# Design review of a minibinder against a DUF86 domain-containing protein

The surface under the binder was a mostly helical patch on a DUF86 domain-containing protein from a Bacteroidales bacterium. It ran from a basic edge, across a hydrophobic pocket and an adjoining loop, to an acidic helix. Every structure, outcome and effect on binding described here was predicted by computation, not measured.

Target sequence: MREIVRDIDRLRHILEQIDLLTDLLPTLSYDSLDKDRVRYYGVVKMIEIIGEAAYKLTDEFVDIHGEVPWKVIRGMRHYLVHEYYQVSKEGLWDTLTVDLPELRPFIVKYINELTDK

Starting binder, 83 residues: QEILDTLYGHFMWMSEESMQRLRERLKTPEGRKEAVAKVRRMYAEFEGKPIPADVTDEALLAEIREALRRVDEQRAARRAARQ

Predicted structure:
Amino acid sequence: MREIVRDIDRLRHILEQIDLLTDLLPTLSYDSLDKDRVRYYGVVKMIEIIGEAAYKLTDEFVDIHGEVPWKVIRGMRHYLVHEYYQVSKEGLWDTLTVDLPELRPFIVKYINELTDK
Amino acid sequence: QEILDTLYGHFMWMSEESMQRLRERLKTPEGRKEAVAKVRRMYAEFEGKPIPADVTDEALLAEIREALRRVDEQRAARRAARQ
Repeated sequence: MREIVRDIDRLRHILEQIDLLTDLLPTLSYDSLDKDRVRYYGVVKMIEIIGEAAYKLTDEFVDIHGEVPWKVIRGMRHYLVHEYYQVSKEGLWDTLTVDLPELRPFIVKYINELTDK
Repeated sequence: QEILDTLYGHFMWMSEESMQRLRERLKTPEGRKEAVAKVRRMYAEFEGKPIPADVTDEALLAEIREALRRVDEQRAARRAARQ
């Protein structure tokens, strides 16, 4: 019971960041992504929060939801914290435009599964 | 398998410049030692537990090389999809 509530909270945090980034995306382009340092750092931080939340999901949850590459998503947390200024611009753009949109429906599905149980 | 997934998850965020520096490090015995040591520290911090002591440095180097290969493969696929 308590572990399920914790996983729901982490999934909701992930969804919140995805939706904030989605709302921001129309103001961005590949060329402009790193031109404003404050905005760029904010984008990187939101992605870091997604990785942190994924890191805190229980092993039980992660083990049965293998359709999402949780280890890859968790890596966003560690690399971004230690390698901030050396982040791949191409990788960051692909995350914003492909990876997070693809992840979102799984996050919604999992929240629904855990809340309906 | 767990080591490789963790390294891949970390490496796919590295800039091309950082990946090239890592590739250059792997060309010398000293650079290979440094890379293994860095990966052991990164894994311990990232996973909250160390890589098992019975995983040899040679085995870990194989994982590092495979993770780099997977990043190259993924980036090539992403570039092709955007074309």

At the start, binder W13 sat among target I47, M76, Y79, V87, L92 and T95. The binder's first and third helices met the target helix running from K71 to H82, while arginines on its fourth faced target E90, D94 and D99. Each candidate carried replacements in the binder and was compared with the parent, the best design up to that point.

## The rim of the interface

The first candidate was K38M+F46H. Binder K38 had formed a salt bridge with target E83, and F46 had rested on target R74, G75 and H78. It was inferior by the score. H46 kept those neighbours and hydrogen-bonded to the backbone of R74 and G75, but M38 made no lasting contact. The lost charge pair may have outweighed the new bonds.

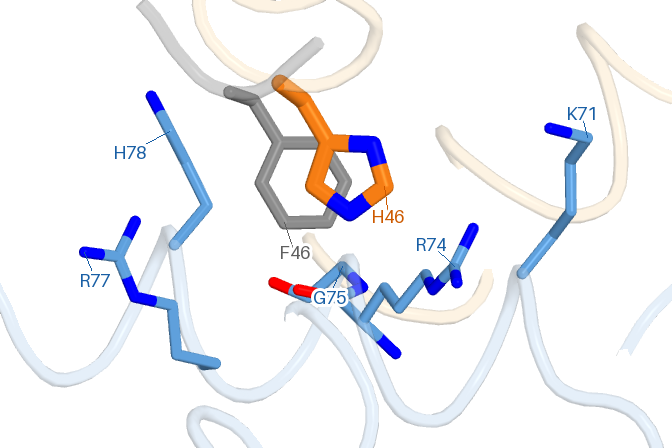
F46H beside target R74, G75 and H78, with the old side chain gray, the new one orange and target residues blue. Each close-up shows one of several predicted models, with close polar atoms joined by dashes; the text counts only contacts that most of the models share.

H10F+E45Y replaced a histidine lying against target Y79 and a glutamate that touched target H78 and hydrogen-bonded to H82. By the score, the pair was inferior to the parent. The binder could not be placed reliably, so no contacts explained the result.

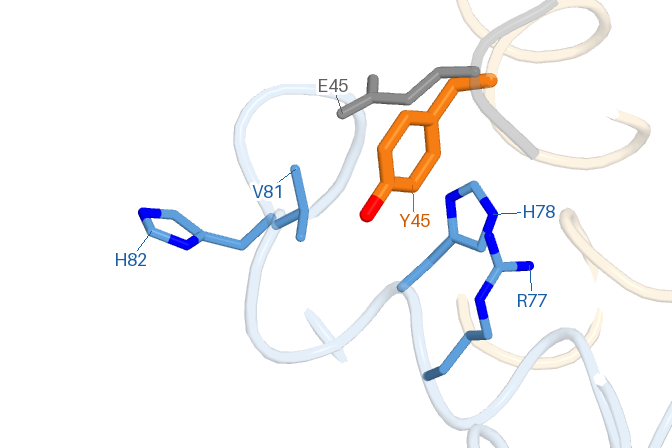
E45Y near target R77, H78, V81 and H82.

Before S18P+E47R, binder S18 had hydrogen-bonded to target Q86 and E47 had paired with target K71. This candidate proved inferior by the score. P18 merely leaned on Q86, and R47 came close to target R74. Repulsion between the arginines was a plausible cost, as was putting proline in a helix.

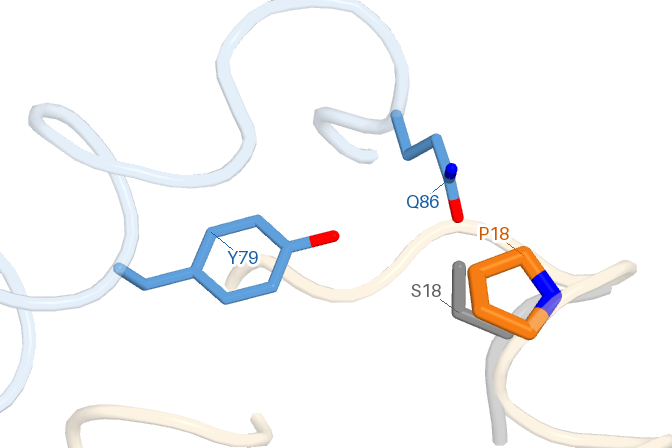
S18P with target Y79 and Q86.

E2R+R79Q altered salt bridges at opposite ends of the site, from binder E2 to target K71 and from binder R79 to target E90. The result was inferior by the score. No dependable binding arrangement emerged, though an arginine facing K71 would be expected to repel it.

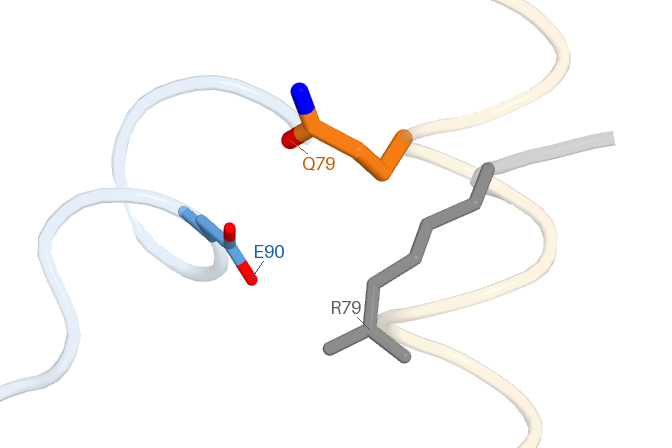
R79Q opposite target E90.

## The central helix and its adjoining loop

G9A+E47D enlarged a glycine that grazed target K71, V72, G75 and M76, and shortened the glutamate paired with K71. It was about level by the score, and the starting design remained the parent. A9 touched K71, D47 lost the salt bridge, and binder W13 lost contact with target L92 and T95. Gains and losses may have cancelled.

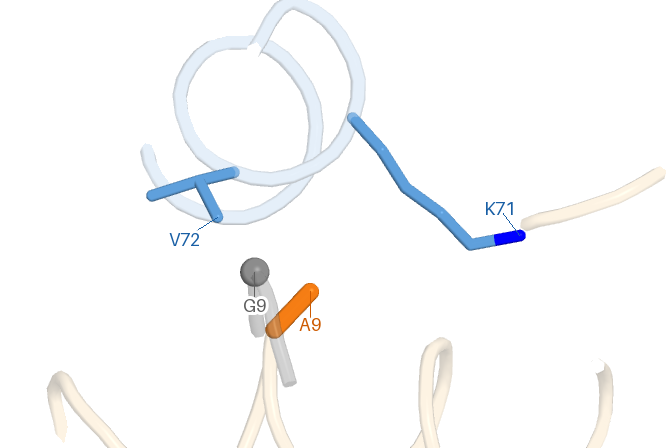
G9A next to target K71 and V72.

In T6I+S15T, the old threonine had only brushed target K71, while the serine had shared a backbone hydrogen bond with target Q86. The candidate was far superior by the score and became the parent. I6 lay against K71, whereas T15 held the target loop only loosely. Binder D5 gained contact with target V72, and W13 with target L80. Binder F46 shifted toward target V81, and E47 exchanged target K71 for R74. Isoleucine probably suited the hydrocarbon stem of the lysine, although its contribution was not isolated.

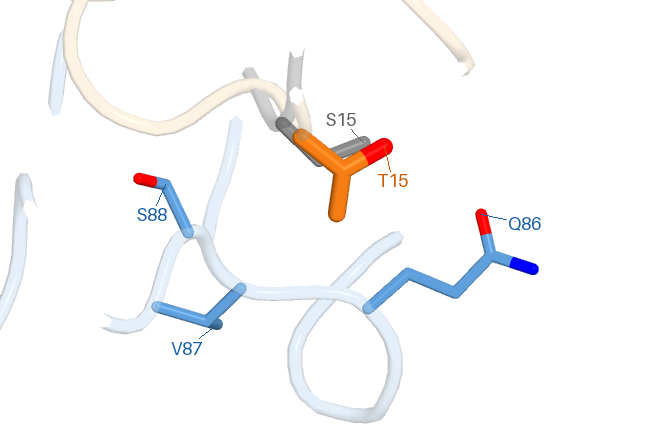
S15T along target Q86, V87 and S88.

G9D+E45N changed the glycine near target V72, G75 and M76 together with the glutamate bonded to target H82. Against the new parent it was far inferior by the score, and its position on the target was uncertain. Aspartate may have brought too much bulk and charge to a close, largely nonpolar approach between helices.

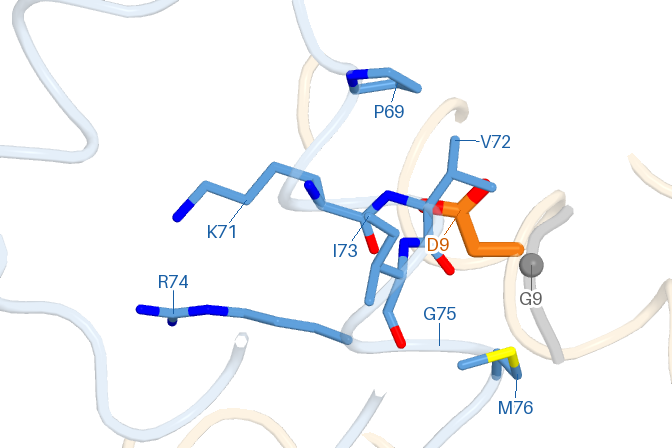
G9D laid onto the parent's pose, near target V72, G75 and M76.

T15S+E47T restored serine where threonine had skimmed target Y79 and the Q86 to S88 loop, and removed a glutamate that engaged target R74 and H78. This combination came out far inferior by the score, with no trustworthy model of the complex. Since the starting design had accommodated S15, suspicion fell more on T47, without proof.

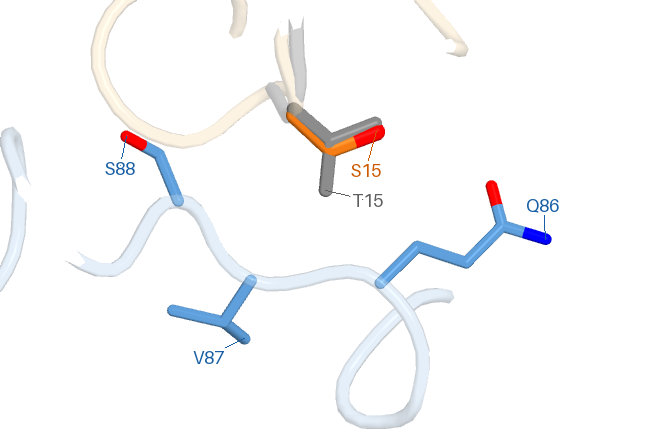
T15S beside target Q86, V87 and S88.

H10V+F46Q replaced two rings. Binder H10 had touched target G75, H78 and Y79, while F46 had contacted target H78, V81 and H82 and bonded through its backbone to Y55. Superior by the score, this candidate was carried forward. V10 kept G75 and Y79. Q46 kept the Y55 bond and added hydrogen bonds to target R77 and the R74 backbone, while binder E47 regained target K71. A flexible amide may have suited this polar stretch, but V10 could equally have contributed.

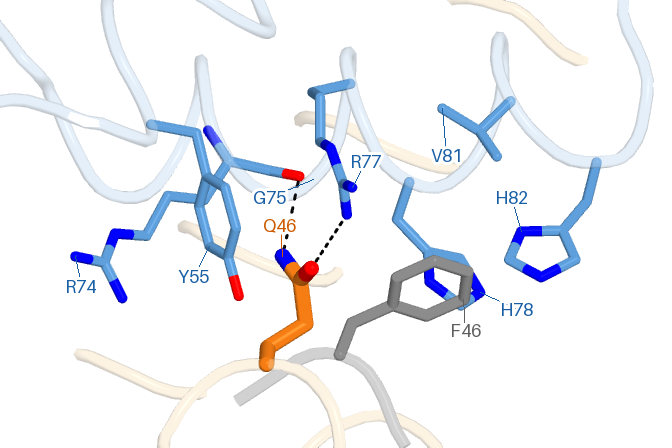
F46Q among target Y55, R74, R77 and H78.

I6T+S18A returned threonine to the position resting on target K71 and trimmed a serine by then scarcely reaching target Q86. By the score it was far inferior. T6 hydrogen-bonded to K71 and A18 grazed target Y79, but binder E2 lost its salt bridge, D5 left target V72 and W13 left target I47. This strengthened the inference that position 6 was better served by nonpolar contact than by a hydrogen bond.

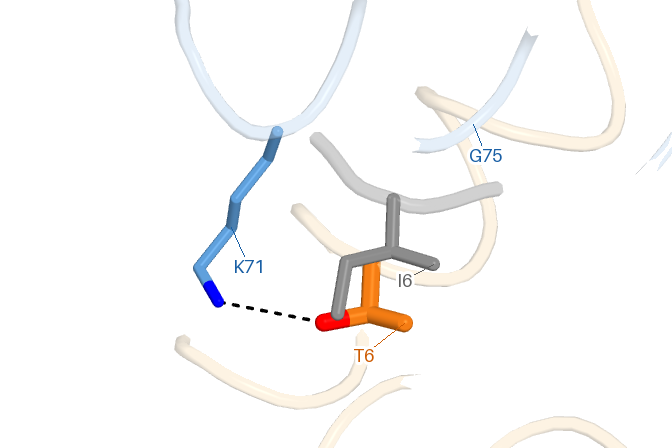
I6T with target K71 and G75.

G9Y+R75H exchanged the glycine facing target V72, G75 and M76, along with an arginine that bonded to target S88 and lay against E90. The outcome was far inferior by the score, and the prediction settled on no clear pose. Crowding by tyrosine was a likely cause, possibly compounded by losing the arginine's reach.

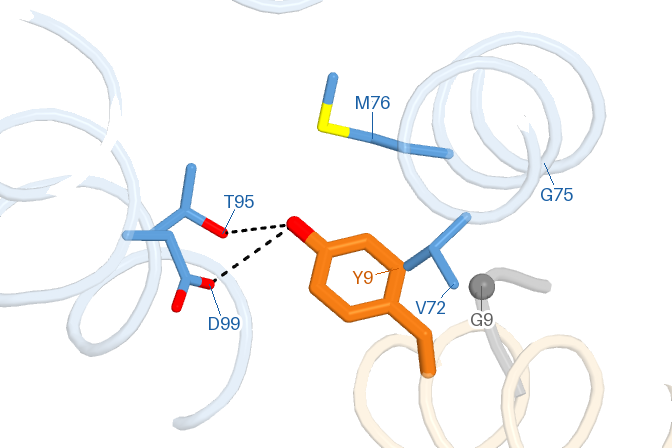
G9Y amid target V72, G75, M76, T95 and D99.

G9N+Q46Y put asparagine at the same glycine and replaced the glutamine that engaged target Y55, R74, R77 and H78. It too was far inferior by the score and lacked a credible placement. Aspartate, tyrosine and asparagine at position 9 had all accompanied this outcome, suggesting little room beyond alanine, though each came with another replacement.

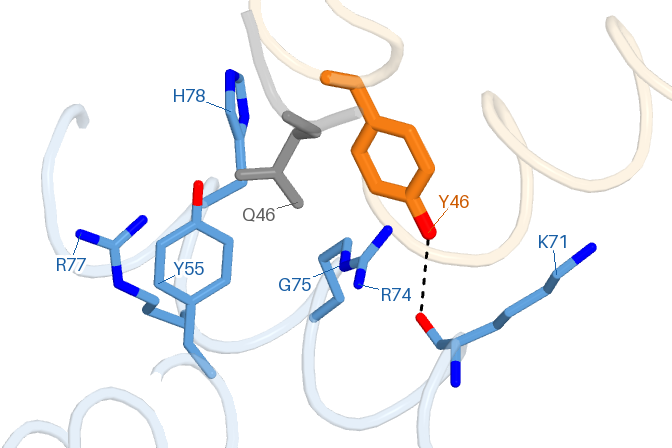
Q46Y near target Y55, R74, R77 and H78.

T15N+E47P involved the threonine at the fringe of the target loop and the glutamate paired with target K71 and R74. The candidate was inferior by the score. N15 reached target Q86 and P47 met target Y55, but the salt bridges from binder positions 2 and 47 disappeared, as did the backbone bond from Q46 to Y55. The new contacts apparently did not repay these polar losses.

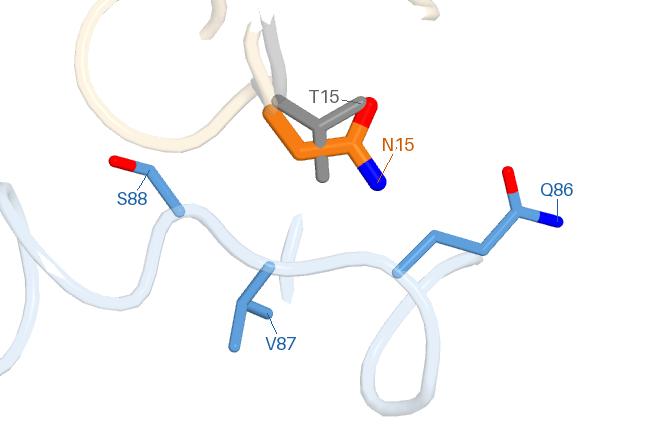
T15N against target Q86, V87 and S88.

## The basic edge and the acidic helix

D5L+Y8F changed an aspartate lying on target K71 and V72 and a tyrosine lying on V72. The pair was superior by the score and became the parent. L5 and F8 kept the same partners, while binder R78 lost its salt bridge to target D94. Covering valine and the lysine stem with nonpolar groups probably avoided the cost of stripping water from polar ones, though neither replacement was tested alone.

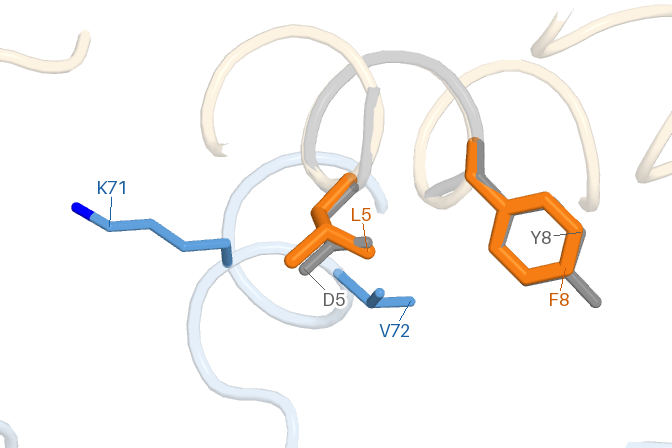
D5L+Y8F over target K71 and V72.

M14S+R78D removed a methionine resting on target Y79 and reversed the charge of an arginine that touched target D94 and V98 and paired with D99. This was far inferior by the score. The model gave no reliable contacts, but an aspartate among acids and less cover for Y79 were both plausible penalties.

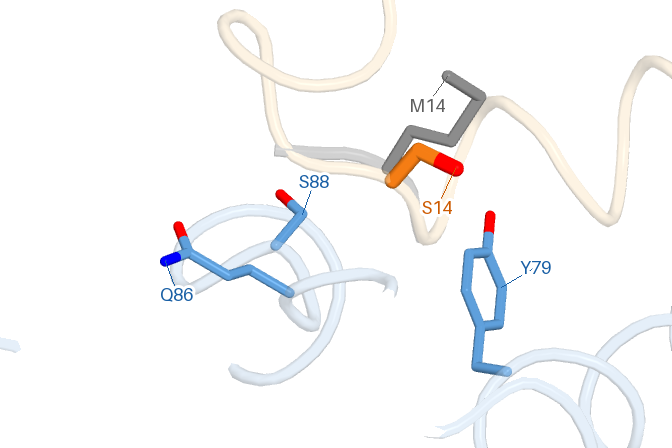
M14S beside target Y79, Q86 and S88.

E2Q+R79Q neutralized the binder residues salt-bridged to target K71 and E90, respectively. The parent stayed in place, as the candidate was inferior by the score. Q2 still touched K71 without the charge pairing, and Q79 had no stable partner, which suggested that charge mattered at one or both ends.

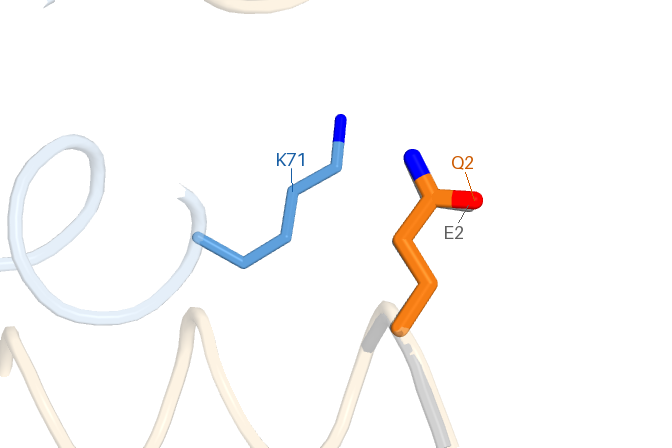
E2Q next to target K71.

R75N+R79Q replaced two arginines lying against target E90, the first also bonded to target S88 and the second salt-bridged to E90. By the score, the result was inferior. Both amides hardly reached E90, so the length and positive charge of arginine seemed to fit this site better.

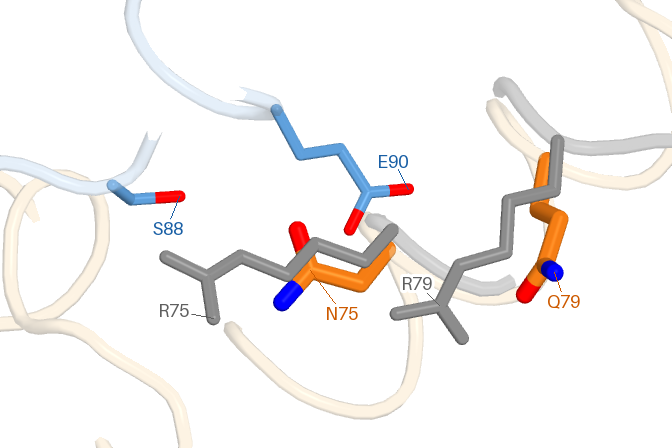
R75N+R79Q facing target S88 and E90.

E2V+R82K changed the glutamate paired with target K71 and an arginine that spanned target E90 and D94. It turned out far inferior by the score. V2 touched K71 without a salt bridge, K82 kept only D94, and binder E16 came near the like-charged target E90. Poorer charge matching at both ends was the likely explanation.

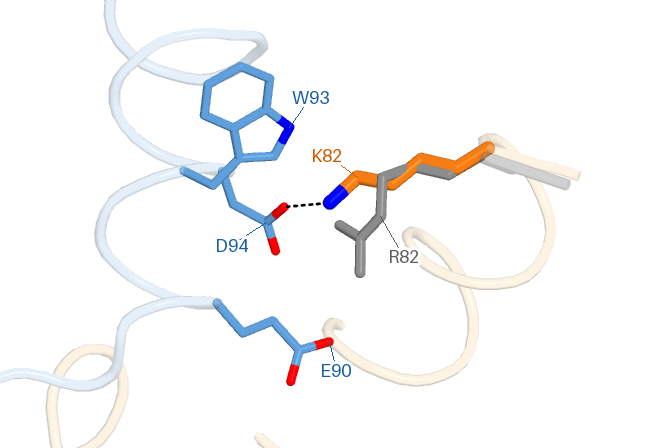
R82K with target E90, W93 and D94.

## The interface as a whole

The best design carried T6I+S15T, H10V+F46Q and D5L+Y8F. It was far superior to the start by the score, and its interface was predicted with confidence.

Final binder: QEILLILFGVFMWMTEESMQRLRERLKTPEGRKEAVAKVRRMYAEQEGKPIPADVTDEALLAEIREALRRVDEQRAARRAARQ

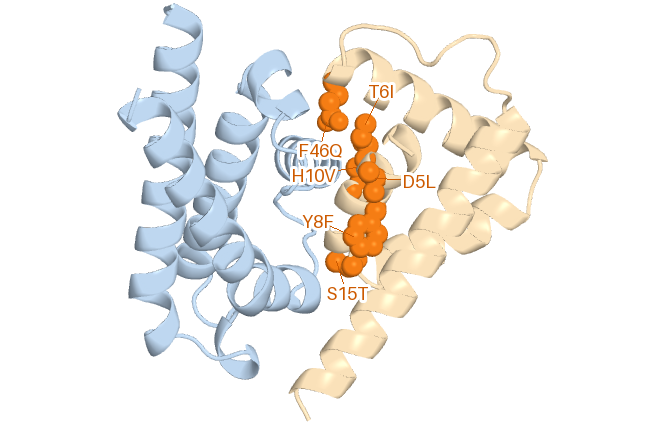
The final complex, with the target pale blue, the binder pale orange and side chains that differ from the start as orange spheres.

The predictions favored a nonpolar face on the binder's first helix, with L5, I6 and F8 over target K71 and V72, and V10 and the nearby loop residue M14 against target Y79. Binder W13 filled the pocket and shared a backbone bond with target S88, although it was never varied. On the third helix, the favored set was polar, with E45 at target H82 and Q46 at target Y55 and R74.

Around that centre, the predictions favored complementary charges: binder E2 and E47 toward target K71 and R74, and binder R75, R78, R79 and R82 toward target S88, E90, D94 and D99. With the caution that replacements always came in pairs, they argued against anything larger than alanine at binder position 9, a return to threonine at position 6, and shortening, neutralizing or reversing the charged side chains at either edge.